A glutamine on a loop of the target, a bacterial DUF3892 domain-containing protein, offered hydrogen bonds to both helices of a 92-residue minibinder. Beside it lay a hydrophobic patch of strand residues, and beyond that, polar loops. All structures and effects on binding described here were inferred by computation, not observed.

Target sequence: MAKWADYLISAVRYNADHTHISQLKAHKDNDDTVGIGEVYERQAIVDAINNGTSFITVFKNSSGNWAKGQKVYVIKVQGVSYLKTVDNGKEEDNLENLPEF

Starting binder: HNETPEEELEELEEELENLFRIAYNRFKKQRKRIRELRRELKEVGDKGSPRWKELFRRLKSAKRAYVDLIAEFFRSLRNLRREIREIRRRIQ

The predicted pose of the binder on its target:
Amino acid sequence: MAKWADYLISAVRYNADHTHISQLKAHKDNDDTVGIGEVYERQAIVDAINNGTSFITVFKNSSGNWAKGQKVYVIKVQGVSYLKTVDNGKEEDNLENLPEF
Amino acid sequence: HNETPEEELEELEEELENLFRIAYNRFKKQRKRIRELRRELKEVGDKGSPRWKELFRRLKSAKRAYVDLIAEFFRSLRNLRREIREIRRRIQ
């Protein structure tokens, strides 16, 4: 598998009220392997992106292999940082469409 | 290096667009969650059962969270509109 980003996000976990993502499952993207998924707090991902670490979403395709999703960005609205992906019209590629863990 | 007031305005207007996009997605997801909980309550049916009571508790919480999201959105919108108005005055 060609390297797509520094880390690959495969799943999300929401807070108790289900109003925002609280944790994300991310895998280190080695050039020819995908690392074990580890759970990170939302703020850690925000901080890493702000420091230049790249993240991309990944999805399991119908063959059971990882498929490349969309780059993850941080935007700030009224002092609050949000994680988002580029809207490409494919709902399966959006951060909010990742499986929950 | 200082931003011009025109540059600040452009950034605030982009922030306003992002506010709407974020809110739309969060409202949509919360509405879907509420619909799903209502469906599950109907499928269980027995209001005395522990499962029904748990689902009902989740539904009440989801409705409260939705109201809170709406309130958060309007607070952010009000603040951002005020900031934009203030910058526009400085451009005159």

That glutamine was the target's Q78, the patch comprised its I75, V77 and Y82, and another of its loops presented D17, H18 and T19. Each candidate was made by mutating the template, meaning the best binder so far, and was compared with it.

## Candidate 1: E15D+L19Q+A65S

In helix 1, binder E15 hydrogen-bonded to target Q78 and, with L19, rested against target V77. In helix 2, A65 touched target D17. Predicted binding was sharply reduced, and no reliable binding mode emerged. Shortening E15 and making L19 polar may both have contributed, but the mutations were not separated.

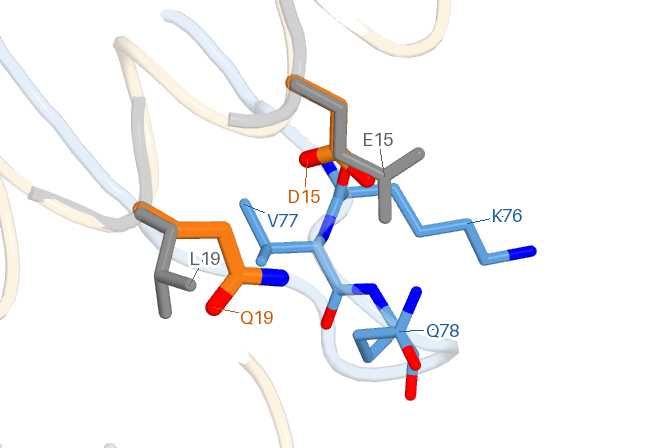
E15D and L19Q overlaid on the template's pose near target K76, V77 and Q78, with old side chains gray, new ones orange and target residues blue. Only one of the repeated predictions is pictured each time, with dashes for its possible hydrogen bonds; some don't hold up in repeat predictions, and the text doesn't count them.

## Candidate 2: A65N

Here only the alanine against target D17 changed. The candidate scored below the template, with its placement uncertain. Asparagine may need more room than this close approach allows.

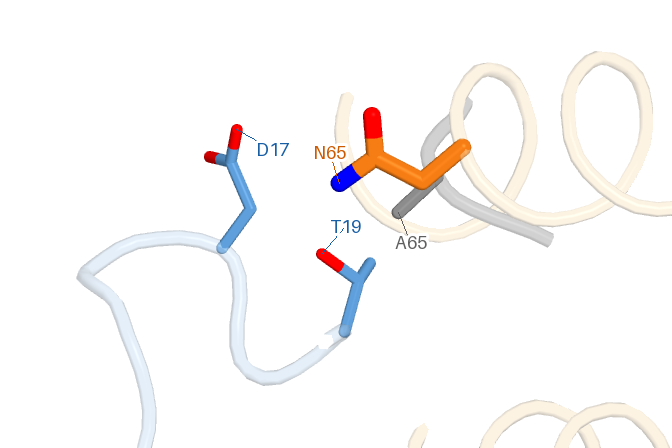
A65N beside target D17 and T19.

## Candidate 3: N79Y

Binder N79, in helix 2, only grazed target Q78. Tyrosine was predicted to be strongly deleterious and left the complex ill-defined. So light an original contact does not explain the loss.

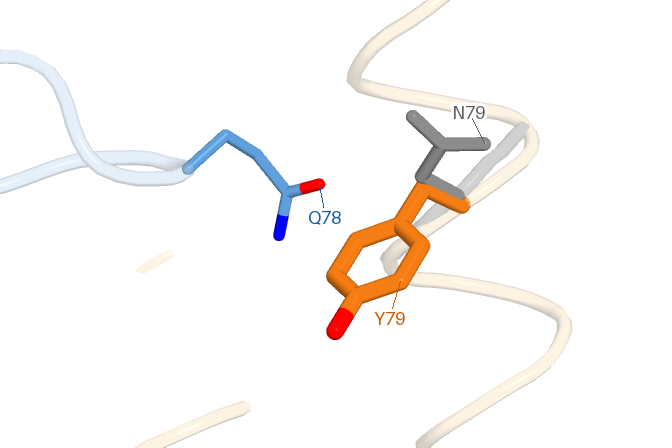
N79Y near target Q78, overlaid on the template's pose.

## Candidate 4: A65Y

An aromatic side chain replaced the methyl group facing target D17. This ranked worse, and the binder could not be placed reliably. As with asparagine, crowding against the loop is a plausible cause.

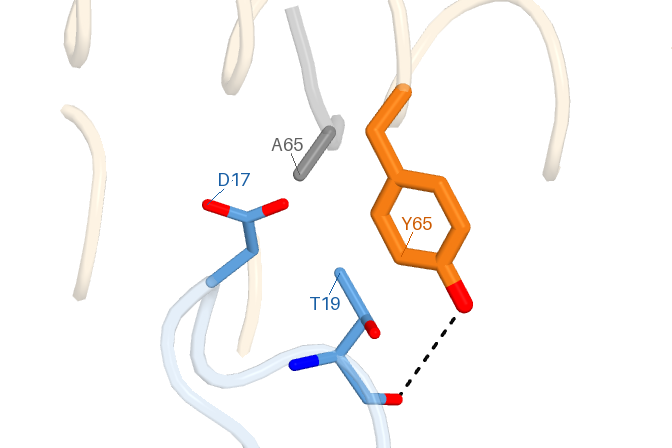
A65Y beside target D17 and T19.

## Candidate 5: E15Q+L19V+Q30H

Binder E15 and L19 covered target V77, with E15 also bonding to Q78, while binder Q30 brushed target D17, H18 and T19. The combination was expected to hurt greatly and gave no dependable structure. Neutralizing the glutamate could weaken its hydrogen bonds, and valine has less reach than leucine and suits helices less well.

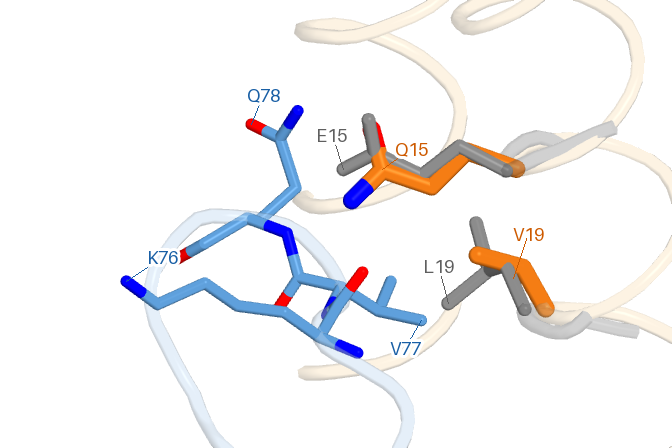
E15Q and L19V near target K76, V77 and Q78, overlaid on the template's pose.

## Candidate 6: E43N+S61H+N79E

E43, in binder helix 1, had no lasting target contact. In helix 2, S61 hydrogen-bonded to target D17 and N79 skimmed target Q78. The candidate ranked far worse, its orientation unresolved. Losing the compact hydroxyl that paired with the aspartate is one possible cause.

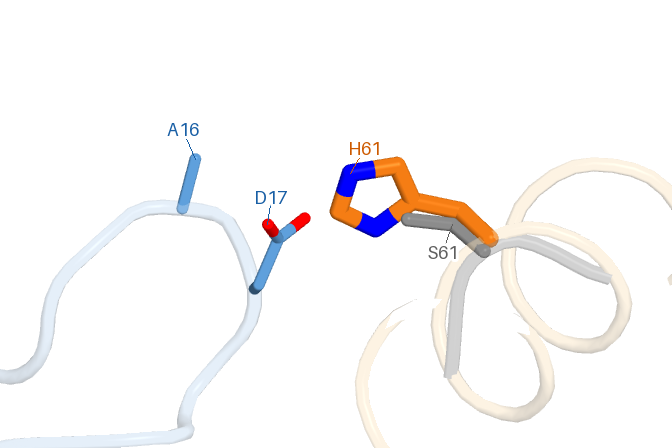
S61H near target A16 and D17, overlaid on the template's pose.

## Candidate 7: R26K

From helix 1, binder R26 hydrogen-bonded to the backbone of target T19. Lysine scored far below the template and yielded no trustworthy complex. Since the charge was preserved, the position probably depends on arginine's reach or its flat, hydrogen-donating guanidinium group.

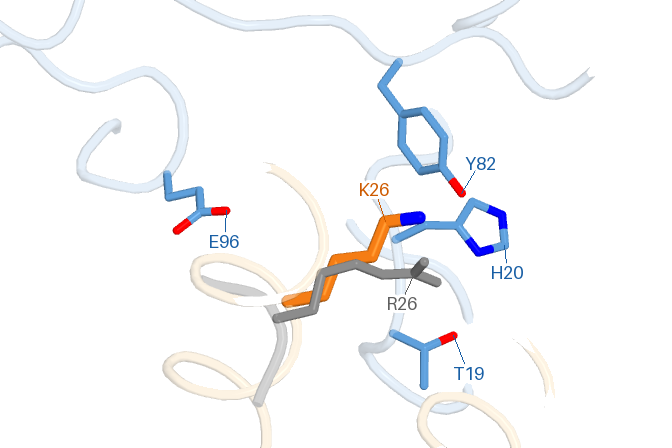
R26K among target T19, H20, Y82 and E96, overlaid on the template's pose.

## Candidate 8: N25R+L69H+L80F

Binder N25 lay against target E96, while in helix 2, L69 met target T19 and L80 lightly touched target Q78. Predicted binding fell steeply, with no clear arrangement of the partners. The bulkier side chains may have fitted poorly, though none can be blamed individually.

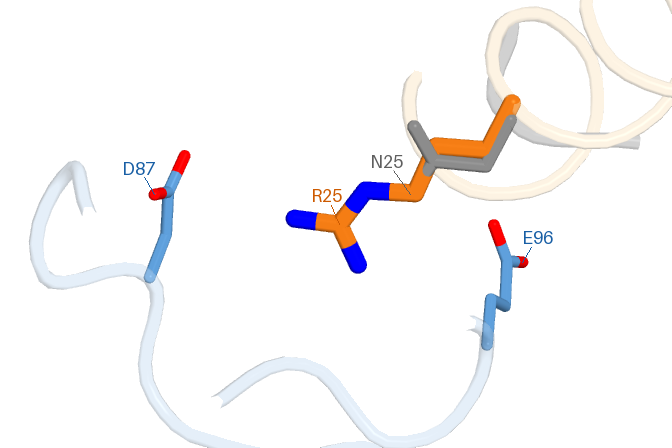
N25R near target D87 and E96, overlaid on the template's pose.

## Candidate 9: S76Q

S76, in binder helix 2, made marginal contact with target Q78. Glutamine was predicted to be highly deleterious, and the binding mode became uncertain. A small residue may be needed here simply to leave room for the target's loop.

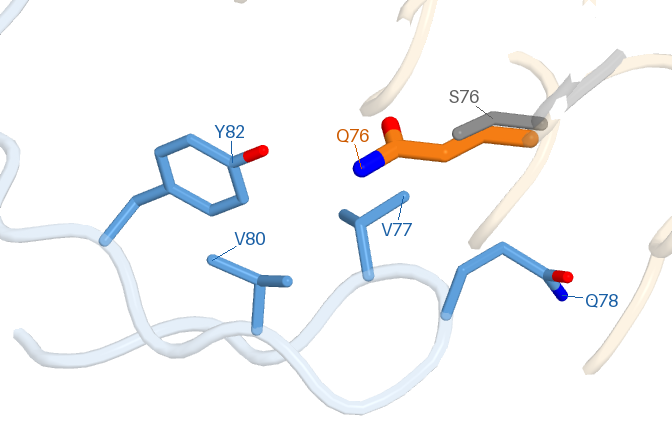
S76Q near target V77, Q78, V80 and Y82, overlaid on the template's pose.

## Candidate 10: K29R

Binder K29, in helix 1, leaned on target Y14 and H18 and hydrogen-bonded to that tyrosine. Arginine improved predicted binding. It kept the Y14 interactions and traded the H18 contact for a hydrogen bond to the backbone of target E96 and a salt bridge with target E100. Its broader charged group probably linked these partners better than lysine could. This candidate became the template.

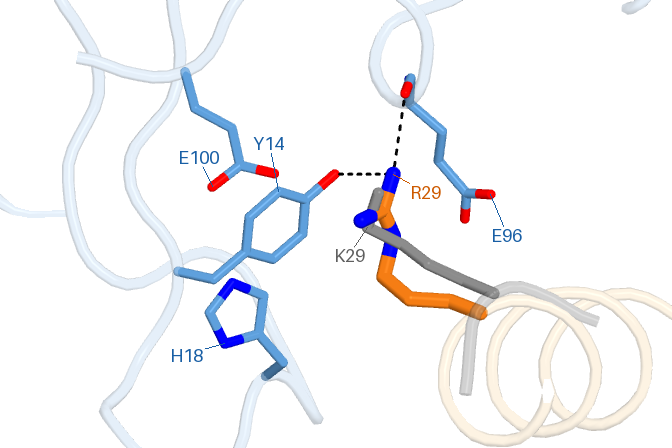
K29R among target Y14, H18, E96 and E100.

## Candidate 11: N18I+L69E+N79L

Binder N18, in helix 1, contacted target I75, while L69 met target T19 and N79 brushed target Q78. Together the mutations ranked far worse, without a credible docked structure. A new carboxylate near the loop bearing target D17 might be unfavorable, but its effect was not isolated.

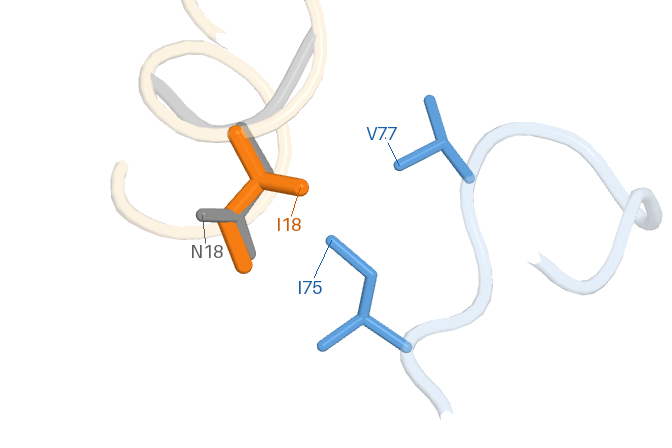
N18I near target I75 and V77, overlaid on the template's pose.

## Candidate 12: L19W+R33N+L69T

Binder L19, R33 and L69 sat against target V77, H18 and T19, respectively. Replacing them was expected to hurt severely, and the geometry was left in doubt. Every candidate that altered L19 fared badly, suggesting that leucine fits V77 well, although other mutations were always present.

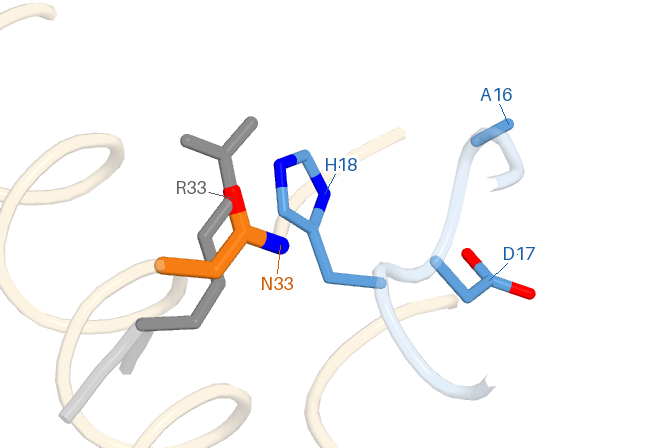
R33N beside target A16, D17 and H18.

## Candidate 13: E83K

This mutation reversed the charge of a helix 2 residue that hydrogen-bonded to target Q78. It scored below the template. Lysine retained only a glancing contact, perhaps because it cannot accept a hydrogen bond from the glutamine's amide as glutamate can.

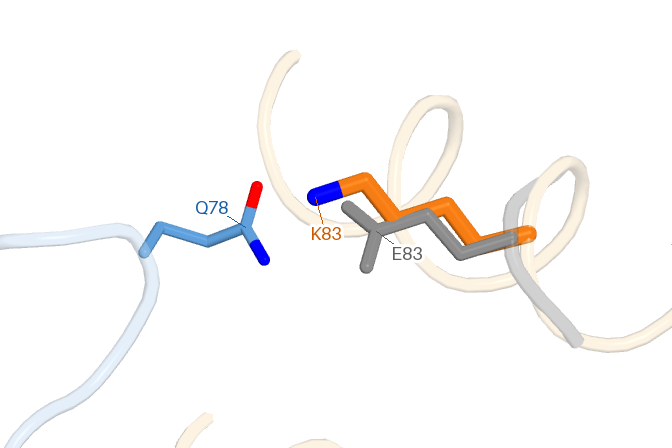
E83K beside target Q78.

## Candidate 14: N18F

Phenylalanine replaced the small amide next to target I75. Predicted binding was reduced. The ring reached target I75, Y82 and K84, binder E14 gained a salt bridge with that lysine, and binder R33 bonded to the backbone of target A16. However, binder E15 lost its hydrogen bonds to target Q78, and binder L19 left target V77. The larger residue apparently bought new contacts at the cost of more valuable ones.

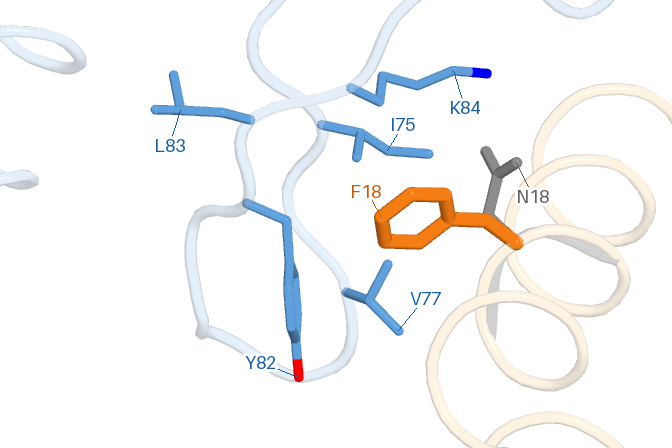
N18F among target I75, V77, Y82, L83 and K84, with the old binder overlaid on the new pose.

## Candidate 15: R33Y

Binder R33, in helix 1, rested against target H18. Tyrosine was predicted to be beneficial. It touched target D17 as well as H18, so a flat ring may cover this loop better than a flexible chain. R33Y joined K29R in the template.

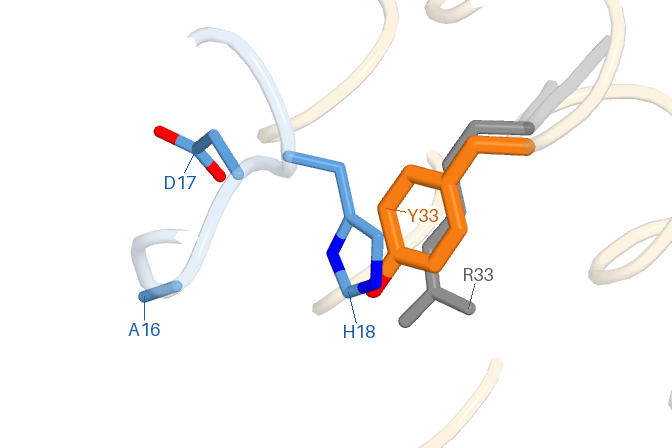
R33Y beside target A16, D17 and H18.

## Candidate 16: Q30R+A62V+E83R

In this template, binder Q30 hydrogen-bonded to the backbone of target D17, A62 grazed the same aspartate, and E83 only skimmed target Q78. The candidate ranked far worse and could not be positioned with confidence. Larger residues may have crowded the D17 loop, and a positive charge at binder position 83 had already scored poorly.

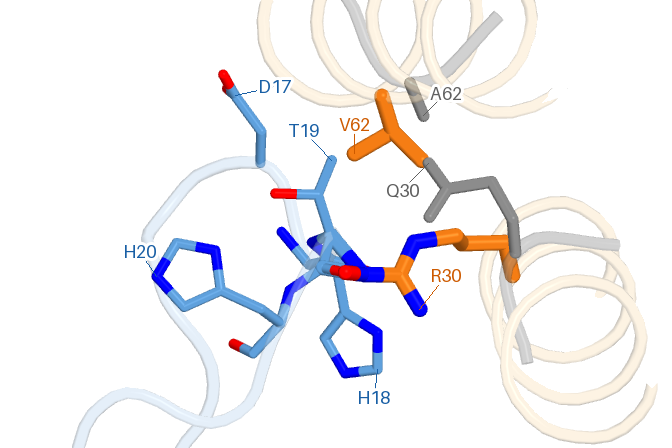
Q30R and A62V near target D17, H18, T19 and H20.

## Candidate 17: R21Y+Y24K+L69S

In helix 1, binder R21 brushed target D87 and Y24 had no stable target contact. In helix 2, L69 lay against target T19. The combination scored above the template and replaced it. Y21 settled against target K84, D87 and D93, hydrogen-bonding to D93 and the backbone of target T85. K24 found no steady partner, and S69 scarcely reached T19.

Elsewhere, binder N25 regained contact with target E96, and Y33 bonded to the backbone of target A16. Binder Q30 exchanged its bond to target D17 for contact with T19, and binder R26 lost a contact with target Y82. The tyrosine at 21 probably contributed by adding interactions and removing a positive charge near target K84, but it was never tried alone.

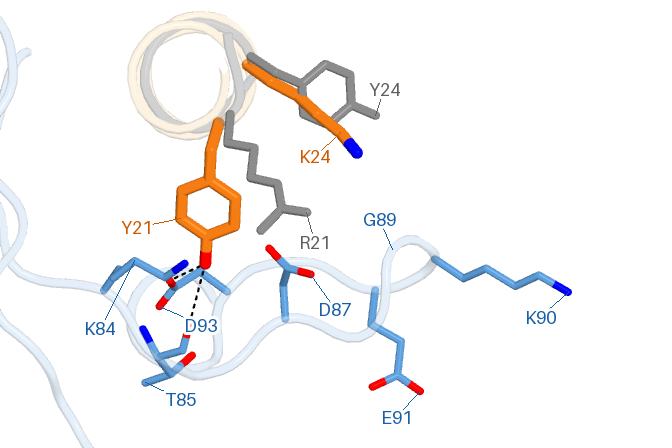
R21Y and Y24K with target residues including K84, T85, D87 and D93.

## The resulting design

The best design carried R21Y+Y24K+K29R+R33Y+L69S. It ranked far better than the start, and its interface was predicted with confidence.

Final binder: HNETPEEELEELEEELENLFYIAKNRFKRQRKYIRELRRELKEVGDKGSPRWKELFRRLKSAKRAYVDSIAEFFRSLRNLRREIREIRRRIQ

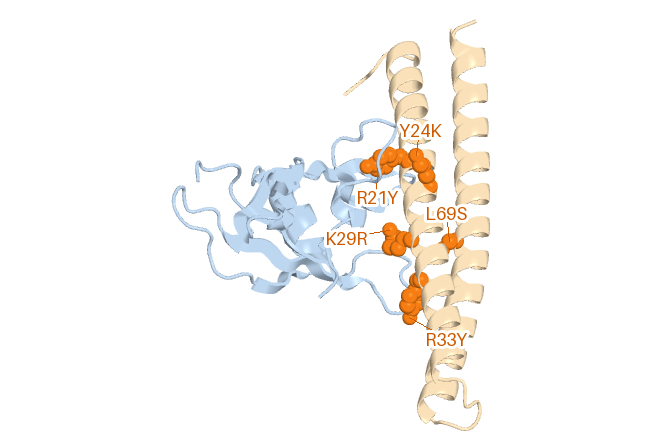
The final complex, with the target pale blue, the binder pale orange and side chains that differ from the start as orange spheres.

The predictions favored an interface carried mainly by binder helix 1. Near one end, they preferred glutamate at 15 for hydrogen bonding to target Q78, a compact asparagine at 18, and aliphatic residues at 19 and 22 over the hydrophobic patch, though 22 was never varied. Farther along, they favored arginines at 26 and 29, which reached target backbone groups, with R29 ultimately forming a salt bridge to target E96. Tyrosine suited 33, and probably 21, by combining broad contact with hydrogen bonding.

On helix 2, the predictions favored small residues at 65 and 76, serine at 61 facing target D17, and asparagine at 79 and glutamate at 83 near target Q78. Leucine at 69 appeared dispensable. They argued against lysine at 26, positive charge at 83, and bulky side chains at 18, 65, 76 or 79, even where the existing contact looked slight.